The target is an archaeal transcriptional regulator of the AsnC family, possibly a single domain of it: MRALCLITVKPGKVDTVVQILKKKRKIVKQVMVVTGRADISVLLQGGIDDINNMVIDFKKIKDIVTTETLIEVEVNLGW

The starting binder is a nanobody, numbered sequentially along its chain: DVQLQASGGGSVQAGGSLRLSCVASQNIEDALSLGWYRQVPGSQRERVALILLDVIDYAGSVEGRFTISRDNAKNSIYLQMNNLKPEDSAVYYCRAAYDDDYWGQGTQVTVSS

Modelled complex:
Amino acid sequence: MRALCLITVKPGKVDTVVQILKKKRKIVKQVMVVTGRADISVLLQGGIDDINNMVIDFKKIKDIVTTETLIEVEVNLGW
Amino acid sequence: DVQLQASGGGSVQAGGSLRLSCVASQNIEDALSLGWYRQVPGSQRERVALILLDVIDYAGSVEGRFTISRDNAKNSIYLQMNNLKPEDSAVYYCRAAYDDDYWGQGTQVTVSS
Repeated sequence: MRALCLITVKPGKVDTVVQILKKKRKIVKQVMVVTGRADISVLLQGGIDDINNMVIDFKKIKDIVTTETLIEVEVNLGW
Repeated sequence: DVQLQASGGGSVQAGGSLRLSCVASQNIEDALSLGWYRQVPGSQRERVALILLDVIDYAGSVEGRFTISRDNAKNSIYLQMNNLKPEDSAVYYCRAAYDDDYWGQGTQVTVSS
């Protein structure tokens, strides 16, 4: 399954947090620095336990202020 | 710090049903995830059912027989276990994750042939 995690960080801490996130290569598949409501967008891929545990781990990173997790759902539309 | 109190375990014959309950000391509406895990002595704790935000996932061995549910007003998490088998015998632990993991004390389920 895939999830998108939107992360806000302490001022000046984007590079520090990005380096930490890029080390988690088993579950973290993409890290993007973004504008708007969040500072970093993270693509997670794995089993539900792996994603759950990774999001909990993100909340323990010192320079992360907030996280918002969006879970991909399969849509079977006839378009 | 979140306290979780698990209950509802017991002994039942194969084919029977049990309903586990877990009461949290904090608002479960705020939790990232809520789940039930089980452990047989000498083995690692394994996932039975997990609610991650709006997504529910079951272990393949219990899918179609077990149902996880929640009641936010009662700060409670439930596991309805139907068509129980001897291999379902274990200590069942509830889990609530917020900024960290919190676990209940466990409740024993014993299914006899």

Every structure and outcome here comes from computation, and no binding has been measured.

## Trial 1

What happens with S33->A in the binder's CDR1, L52->A in CDR2 and D101->Y in CDR3? The variant is far inferior by the score, and the starting nanobody remains the working design. Binder S33 hydrogen-bonds to target N52, while L52 lies against target I48, I51, N52 and I71. Alanine removes the hydroxyl of one and most of the other's hydrophobic bulk, which may explain why no reliable binding arrangement emerges.

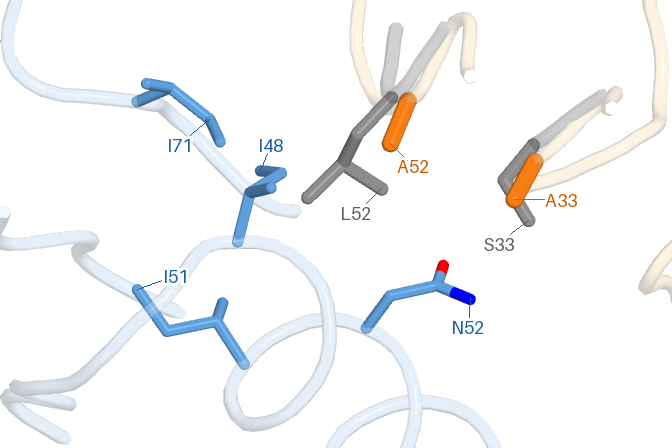
L52->A and S33->A beside target I48, I51, N52 and I71, with old side chains gray, new ones orange and target residues blue. In every panel, a dashed line is a polar contact in that particular model; the text goes by what most predictions agree on, which may be fewer bonds.

## Trial 2

How do S33->N and the CDR3 replacements A97->S and D99->P fare? By the score, they are far inferior to the working design. The variant cannot be placed with confidence. Asparagine may be too long to reproduce serine's bond to target N52, S97 brings a polar group to the contact with target I56, and proline constrains the loop. Any of these could be responsible.

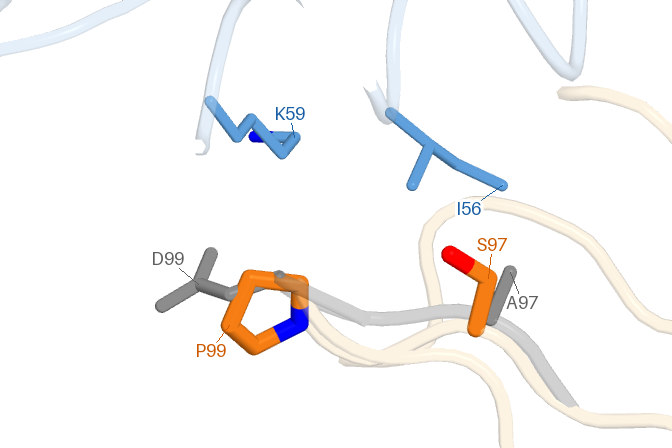
D99->P and A97->S near target I56 and K59, with the variant laid onto the earlier design's pose.

## Trial 3

What does S33->G do alongside L52->F and D57->F in CDR2? The result is inferior by the score and is set aside. Binder F57 extends its position's reach from target I48 to M1 and I71, and F52 keeps I48, N52 and I71 but misses I51. Glycine forfeits the hydrogen bond to target N52, and binder L50 loses contact with I48 and N52. These losses may outweigh what the rings add.

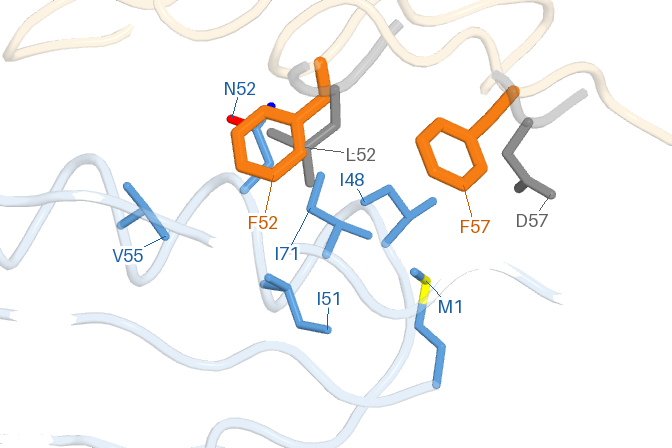
L52->F and D57->F with target M1, I48, I51, N52, V55 and I71.

## Trial 4

Where do S33->G, L52->K, L53->V and D101->I lead? They give a design far inferior by the score, which is dropped. Its position on the target is uncertain. Besides removing the serine hydroxyl, the replacements put a charge where leucine meets target isoleucines and shorten the side chain touching target T69 and I71. Burying lysine would probably be costly.

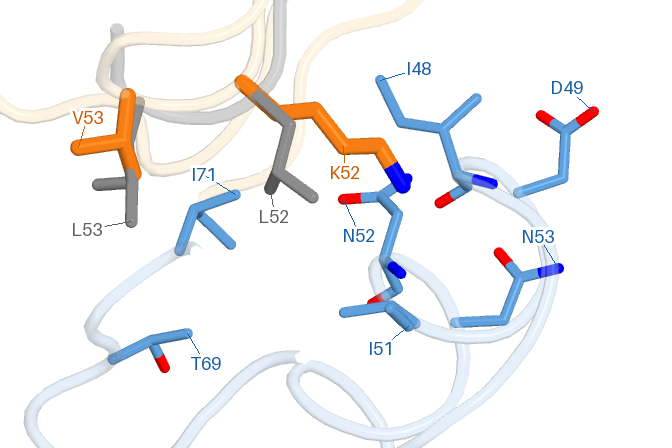
L52->K and L53->V, laid onto the earlier pose, near target I48, I51, N52, T69 and I71.

## Trial 5

How does the binder respond to L32->K in CDR1, with D57->S and A97->P? It is inferior by the score, so the working design stays. L32 rests on target V55, whereas K32 sits by target K59, where like charges plausibly repel. S57 and P97 retain the contacts with target I48 and I56. Elsewhere, hydrogen bonds from binder Y37 to target D49 and binder R95 to target N53 disappear, as does binder D100's salt bridge to target K60.

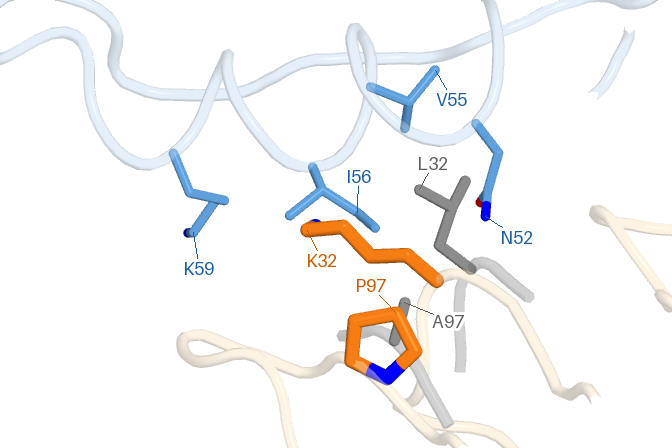
L32->K and A97->P with target N52, V55, I56 and K59.

## Trial 6

What follows from L52->K with R95->E and D101->S in CDR3? The score marks this variant as far inferior, and it is discarded. No dependable complex is predicted. Lysine again faces a hydrophobic patch, while glutamate reverses the charge at position 95 and cannot donate arginine's hydrogen bond to target N53. Either could be disruptive.

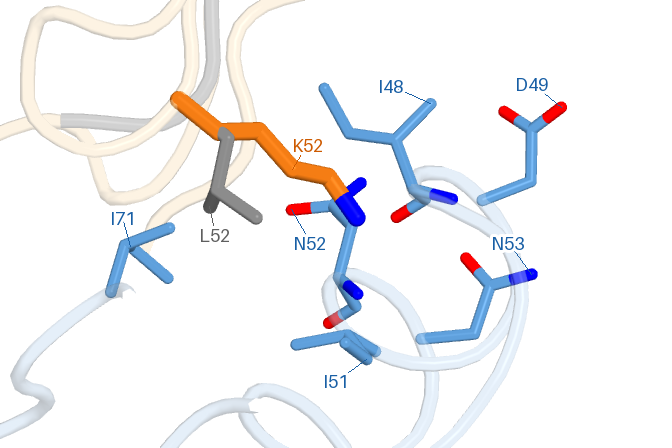
L52->K, laid onto the earlier pose, among target I48, D49, I51, N52, N53 and I71.

## Trial 7

What is the effect of L53->Y, Y98->F and D100->E? Together they are inferior by the score and are not kept. Binder Y53 preserves contact with target T69 and I71, reaches V55 and hydrogen-bonds to T69. F98, like the tyrosine before it, only grazes target K59. However, E100 fails to keep the salt bridge to target K60, and binder Y37 loses its bond to D49. A local gain evidently need not improve the whole design.

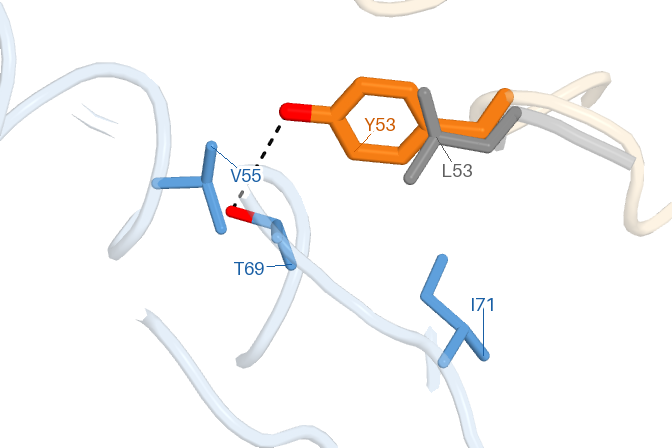
L53->Y with target V55, T69 and I71.

## Trial 8

How do L52->I, R95->Y and D99->L compare with the working design? They are far inferior by the score, leaving it in place. The prediction settles on no convincing arrangement. Isoleucine stays hydrophobic but branches closer to the backbone, and tyrosine may not reproduce binder R95's bond to target N53. R95 has now been replaced in two such variants, though never alone.

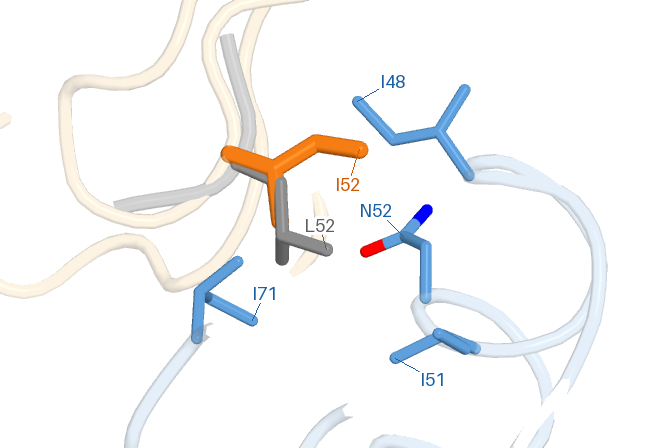
L52->I, laid onto the earlier pose, near target I48, I51, N52 and I71.

## Trial 9

What happens when L52->F and D57->F come with D101->S? This variant is superior by the score and becomes the working design. Binder F52 keeps target I48, I51, N52 and I71 and adds T69, while F57 spans M1, I48 and I71. S101 only brushes target I56, as aspartate did. Binder D99 gains contact with target K59, although Y37 loses its bond to D49, and R47 and L50 leave I48.

The rings probably cover this hydrophobic patch more fully. Trial 3 has the same pair but lacks S33, suggesting that the serine matters, although position 101 also differs.

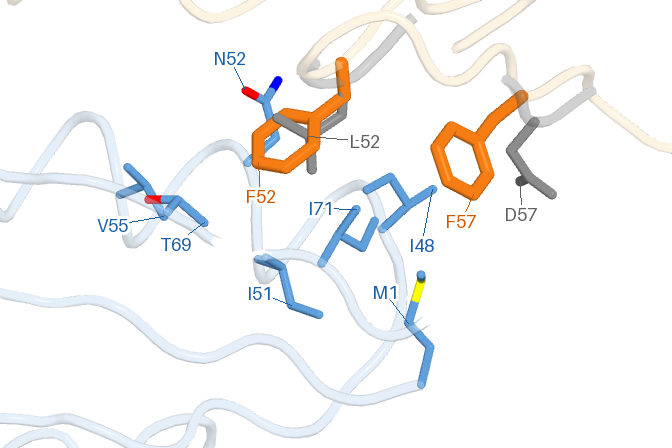
L52->F and D57->F with target M1, I48, I51, N52, V55, T69 and I71.

## Trial 10

What comes of F57->Y with A97->L, Y98->R and D99->I? By the score, the outcome is far inferior to the new working design, which is retained. The variant has no trustworthy placement. Tyrosine adds a hydroxyl near nonpolar target M1, I48 and I71, and leucine may crowd target I56. Adding arginine and removing aspartate also makes CDR3 more positive beside target K59, a likely mismatch.

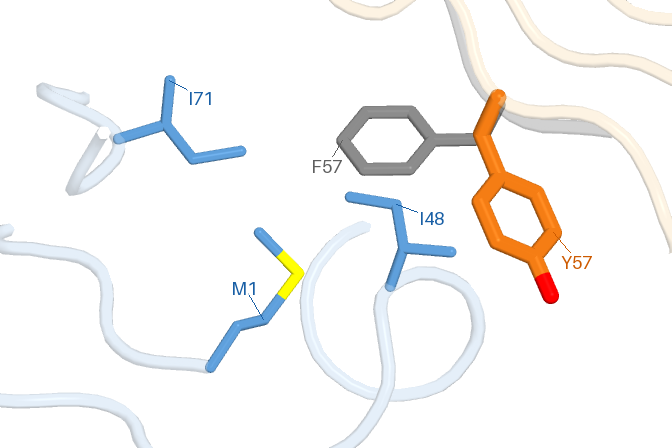
F57->Y, laid onto the earlier pose, near target M1, I48 and I71.

## Trial 11

How does the design fare with S33->N, F52->Q, L53->I and F57->Y? It is far inferior by the score, and none is adopted. How it would sit on the target is unresolved. Glutamine substitutes a polar amide for the ring against target I48, I51 and I71, and the hydrogen-bonding S33 changes too. Both are plausible causes, so this says little about Y57 itself.

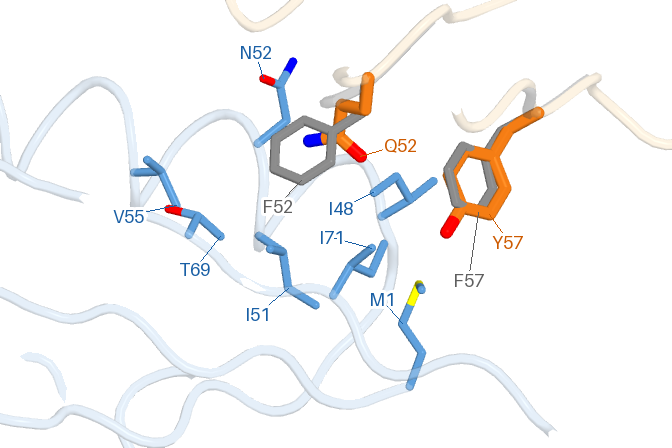
F52->Q and F57->Y, laid onto the earlier pose, near target M1, I48, I51, N52, T69 and I71.

## Trial 12

What do E29->Y in CDR1, D54->G in CDR2, and Y98->D and D100->Q in CDR3 do? They prove superior by the score, and all enter the working design. Where binder Y98 only skims target K59, D98 lies against it and forms a salt bridge. Q100 gives up the bridge to target K60 and only lightly touches I56 and K60. The new charge pair may be the more useful one. Positions 29 and 54 make no lasting target contact before or after, so contacts cannot reveal their contribution.

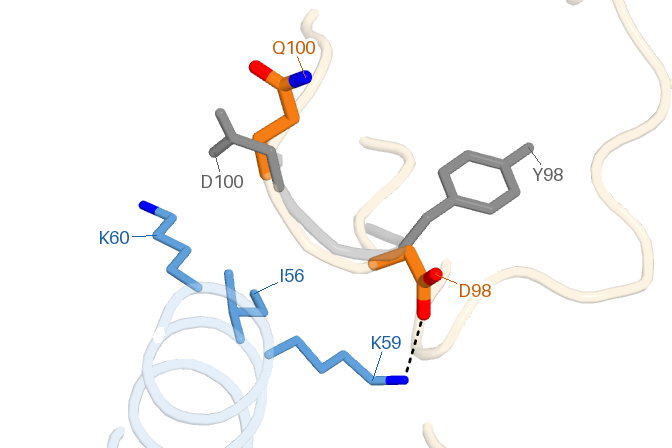
D100->Q and Y98->D with target I56, K59 and K60.

## Trial 13

What is the outcome of D98->N, D99->A and S101->G? The variant is inferior by the score and goes no further. Binder N98 and A99 still touch target K59, but neither is charged and the salt bridge is gone. G101 no longer brushes target I56, and binder F52 loses T69. Touching the lysine seems to be worth less than pairing with its charge.

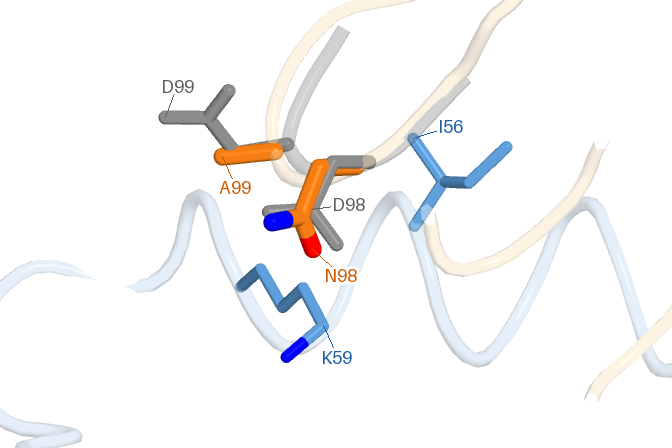
D99->A and D98->N with target I56 and K59.

## Trial 14

What if F52->L, F57->D, Q100->D and S101->D restore four starting residues? The score rates this as inferior, so the working design stands. Binder L52 misses target T69, D57 keeps I48 but loses M1, and D100 does not recover its bridge to K60. Binder D98 and D99 also pack less closely on target K59. D99 does form a salt bridge there, D101 meets target I56, and Y37 regains its bond to D49, but these apparently do not compensate. The result supports the phenylalanines without isolating them.

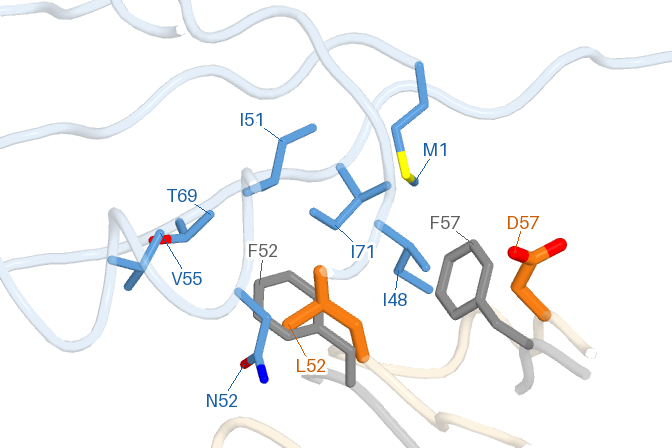
F52->L and F57->D with target M1, I48, I51, N52, V55, T69 and I71.

## Trial 15

Where do S33->Y, L50->F in CDR2, D98->G and S101->P leave the binder? It ends up far inferior by the score, and the replacements are abandoned. No clear binding geometry is found. Binder S33 and L50 both meet target N52, where two large rings may not fit, and glycine removes the charge that pairs with target K59.

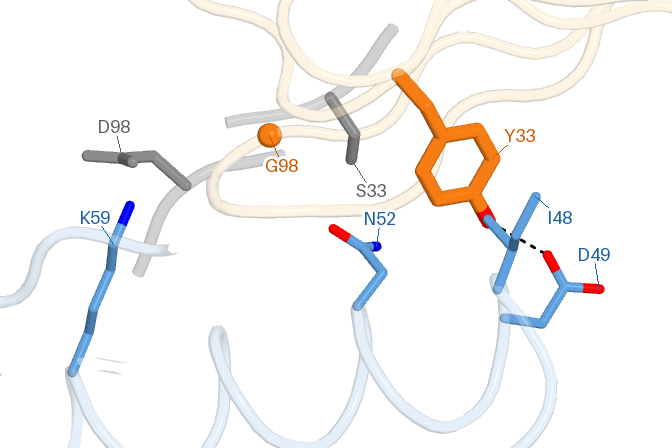
S33->Y and D98->G with target I48, D49, N52 and K59.

## Trial 16

What results from L50->F, F52->N and S101->R? This combination is far inferior by the score and is not carried forward. It too lacks a credible placement. Asparagine is small and polar for the patch around target I48, I51 and I71. F50 may crowd target N52, and R101 adds positive charge to the loop facing the target's lysines.

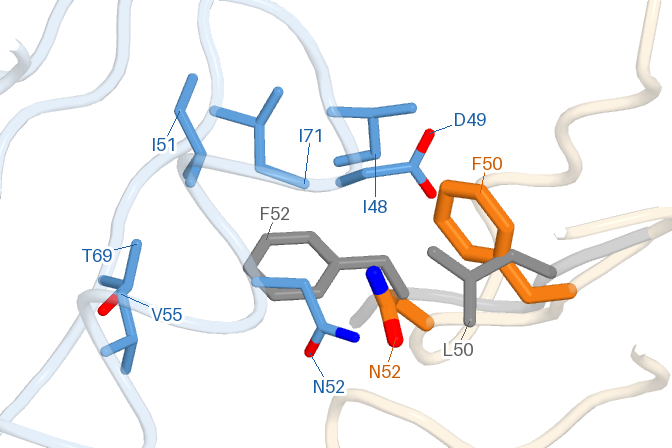
F52->N and L50->F, laid onto the earlier pose, near target I48, D49, I51, N52, T69 and I71.

## Trial 17

How do D98->Q, D99->Y and S101->V perform? By the score they are far inferior, and the working design is unchanged. Binder Q98 and Y99 only graze target K59, with no salt bridge. V101 gains contact with target I56, but binder L50 loses N52 and F52 loses T69. As in trial 13, removing both aspartates probably hurts, and the bulkier substitutes may fit less well.

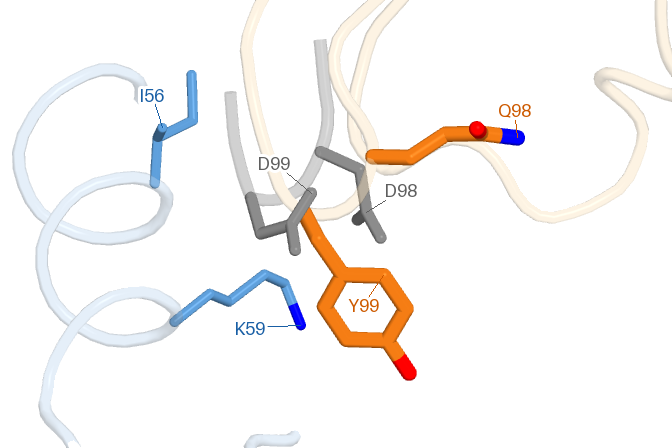
D99->Y and D98->Q with target I56 and K59.

## What the target wants

The best design overall comes from trial 12: DVQLQASGGGSVQAGGSLRLSCVASQNIYDALSLGWYRQVPGSQRERVALIFLGVIFYAGSVEGRFTISRDNAKNSIYLQMNNLKPEDSAVYYCRAADDQSYWGQGTQVTVSS

It carries E29->Y, L52->F, D54->G, D57->F, Y98->D, D100->Q and D101->S. It is far superior to the start by the score, although its predicted interface is only moderately certain.

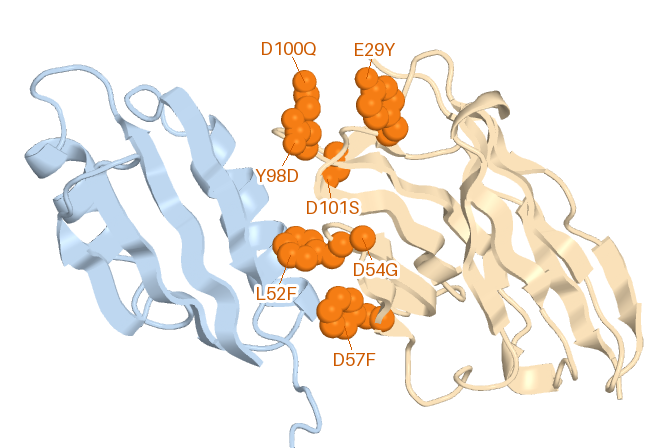
The whole final complex, with the target pale blue, the binder pale orange and side chains that differ from the start as orange spheres.

The predictions favor hydrophobic coverage of target M1, I48, I51, T69 and I71, supplied by binder F52 and F57 with help from L53 and V55. Along the target's helix, they favor small, hydrogen-bonding binder S33 and L50 at N52, binder R95 at N53, and nonpolar binder L32 and A97 around V55 and I56. Charges are best complemented: binder framework R47 pairs with target D49, and binder D98, flanked by D99, with target K59. The bridge to target K60 and binder Y37's hydrogen bond appear dispensable.

The predictions disfavor small, polar or charged residues at binder position 52, added bulk at 50, replacing S33 or R95, removing both aspartates at 98 and 99, and positive charge near target K59. Because every trial combines replacements, these preferences are inferred from recurring patterns.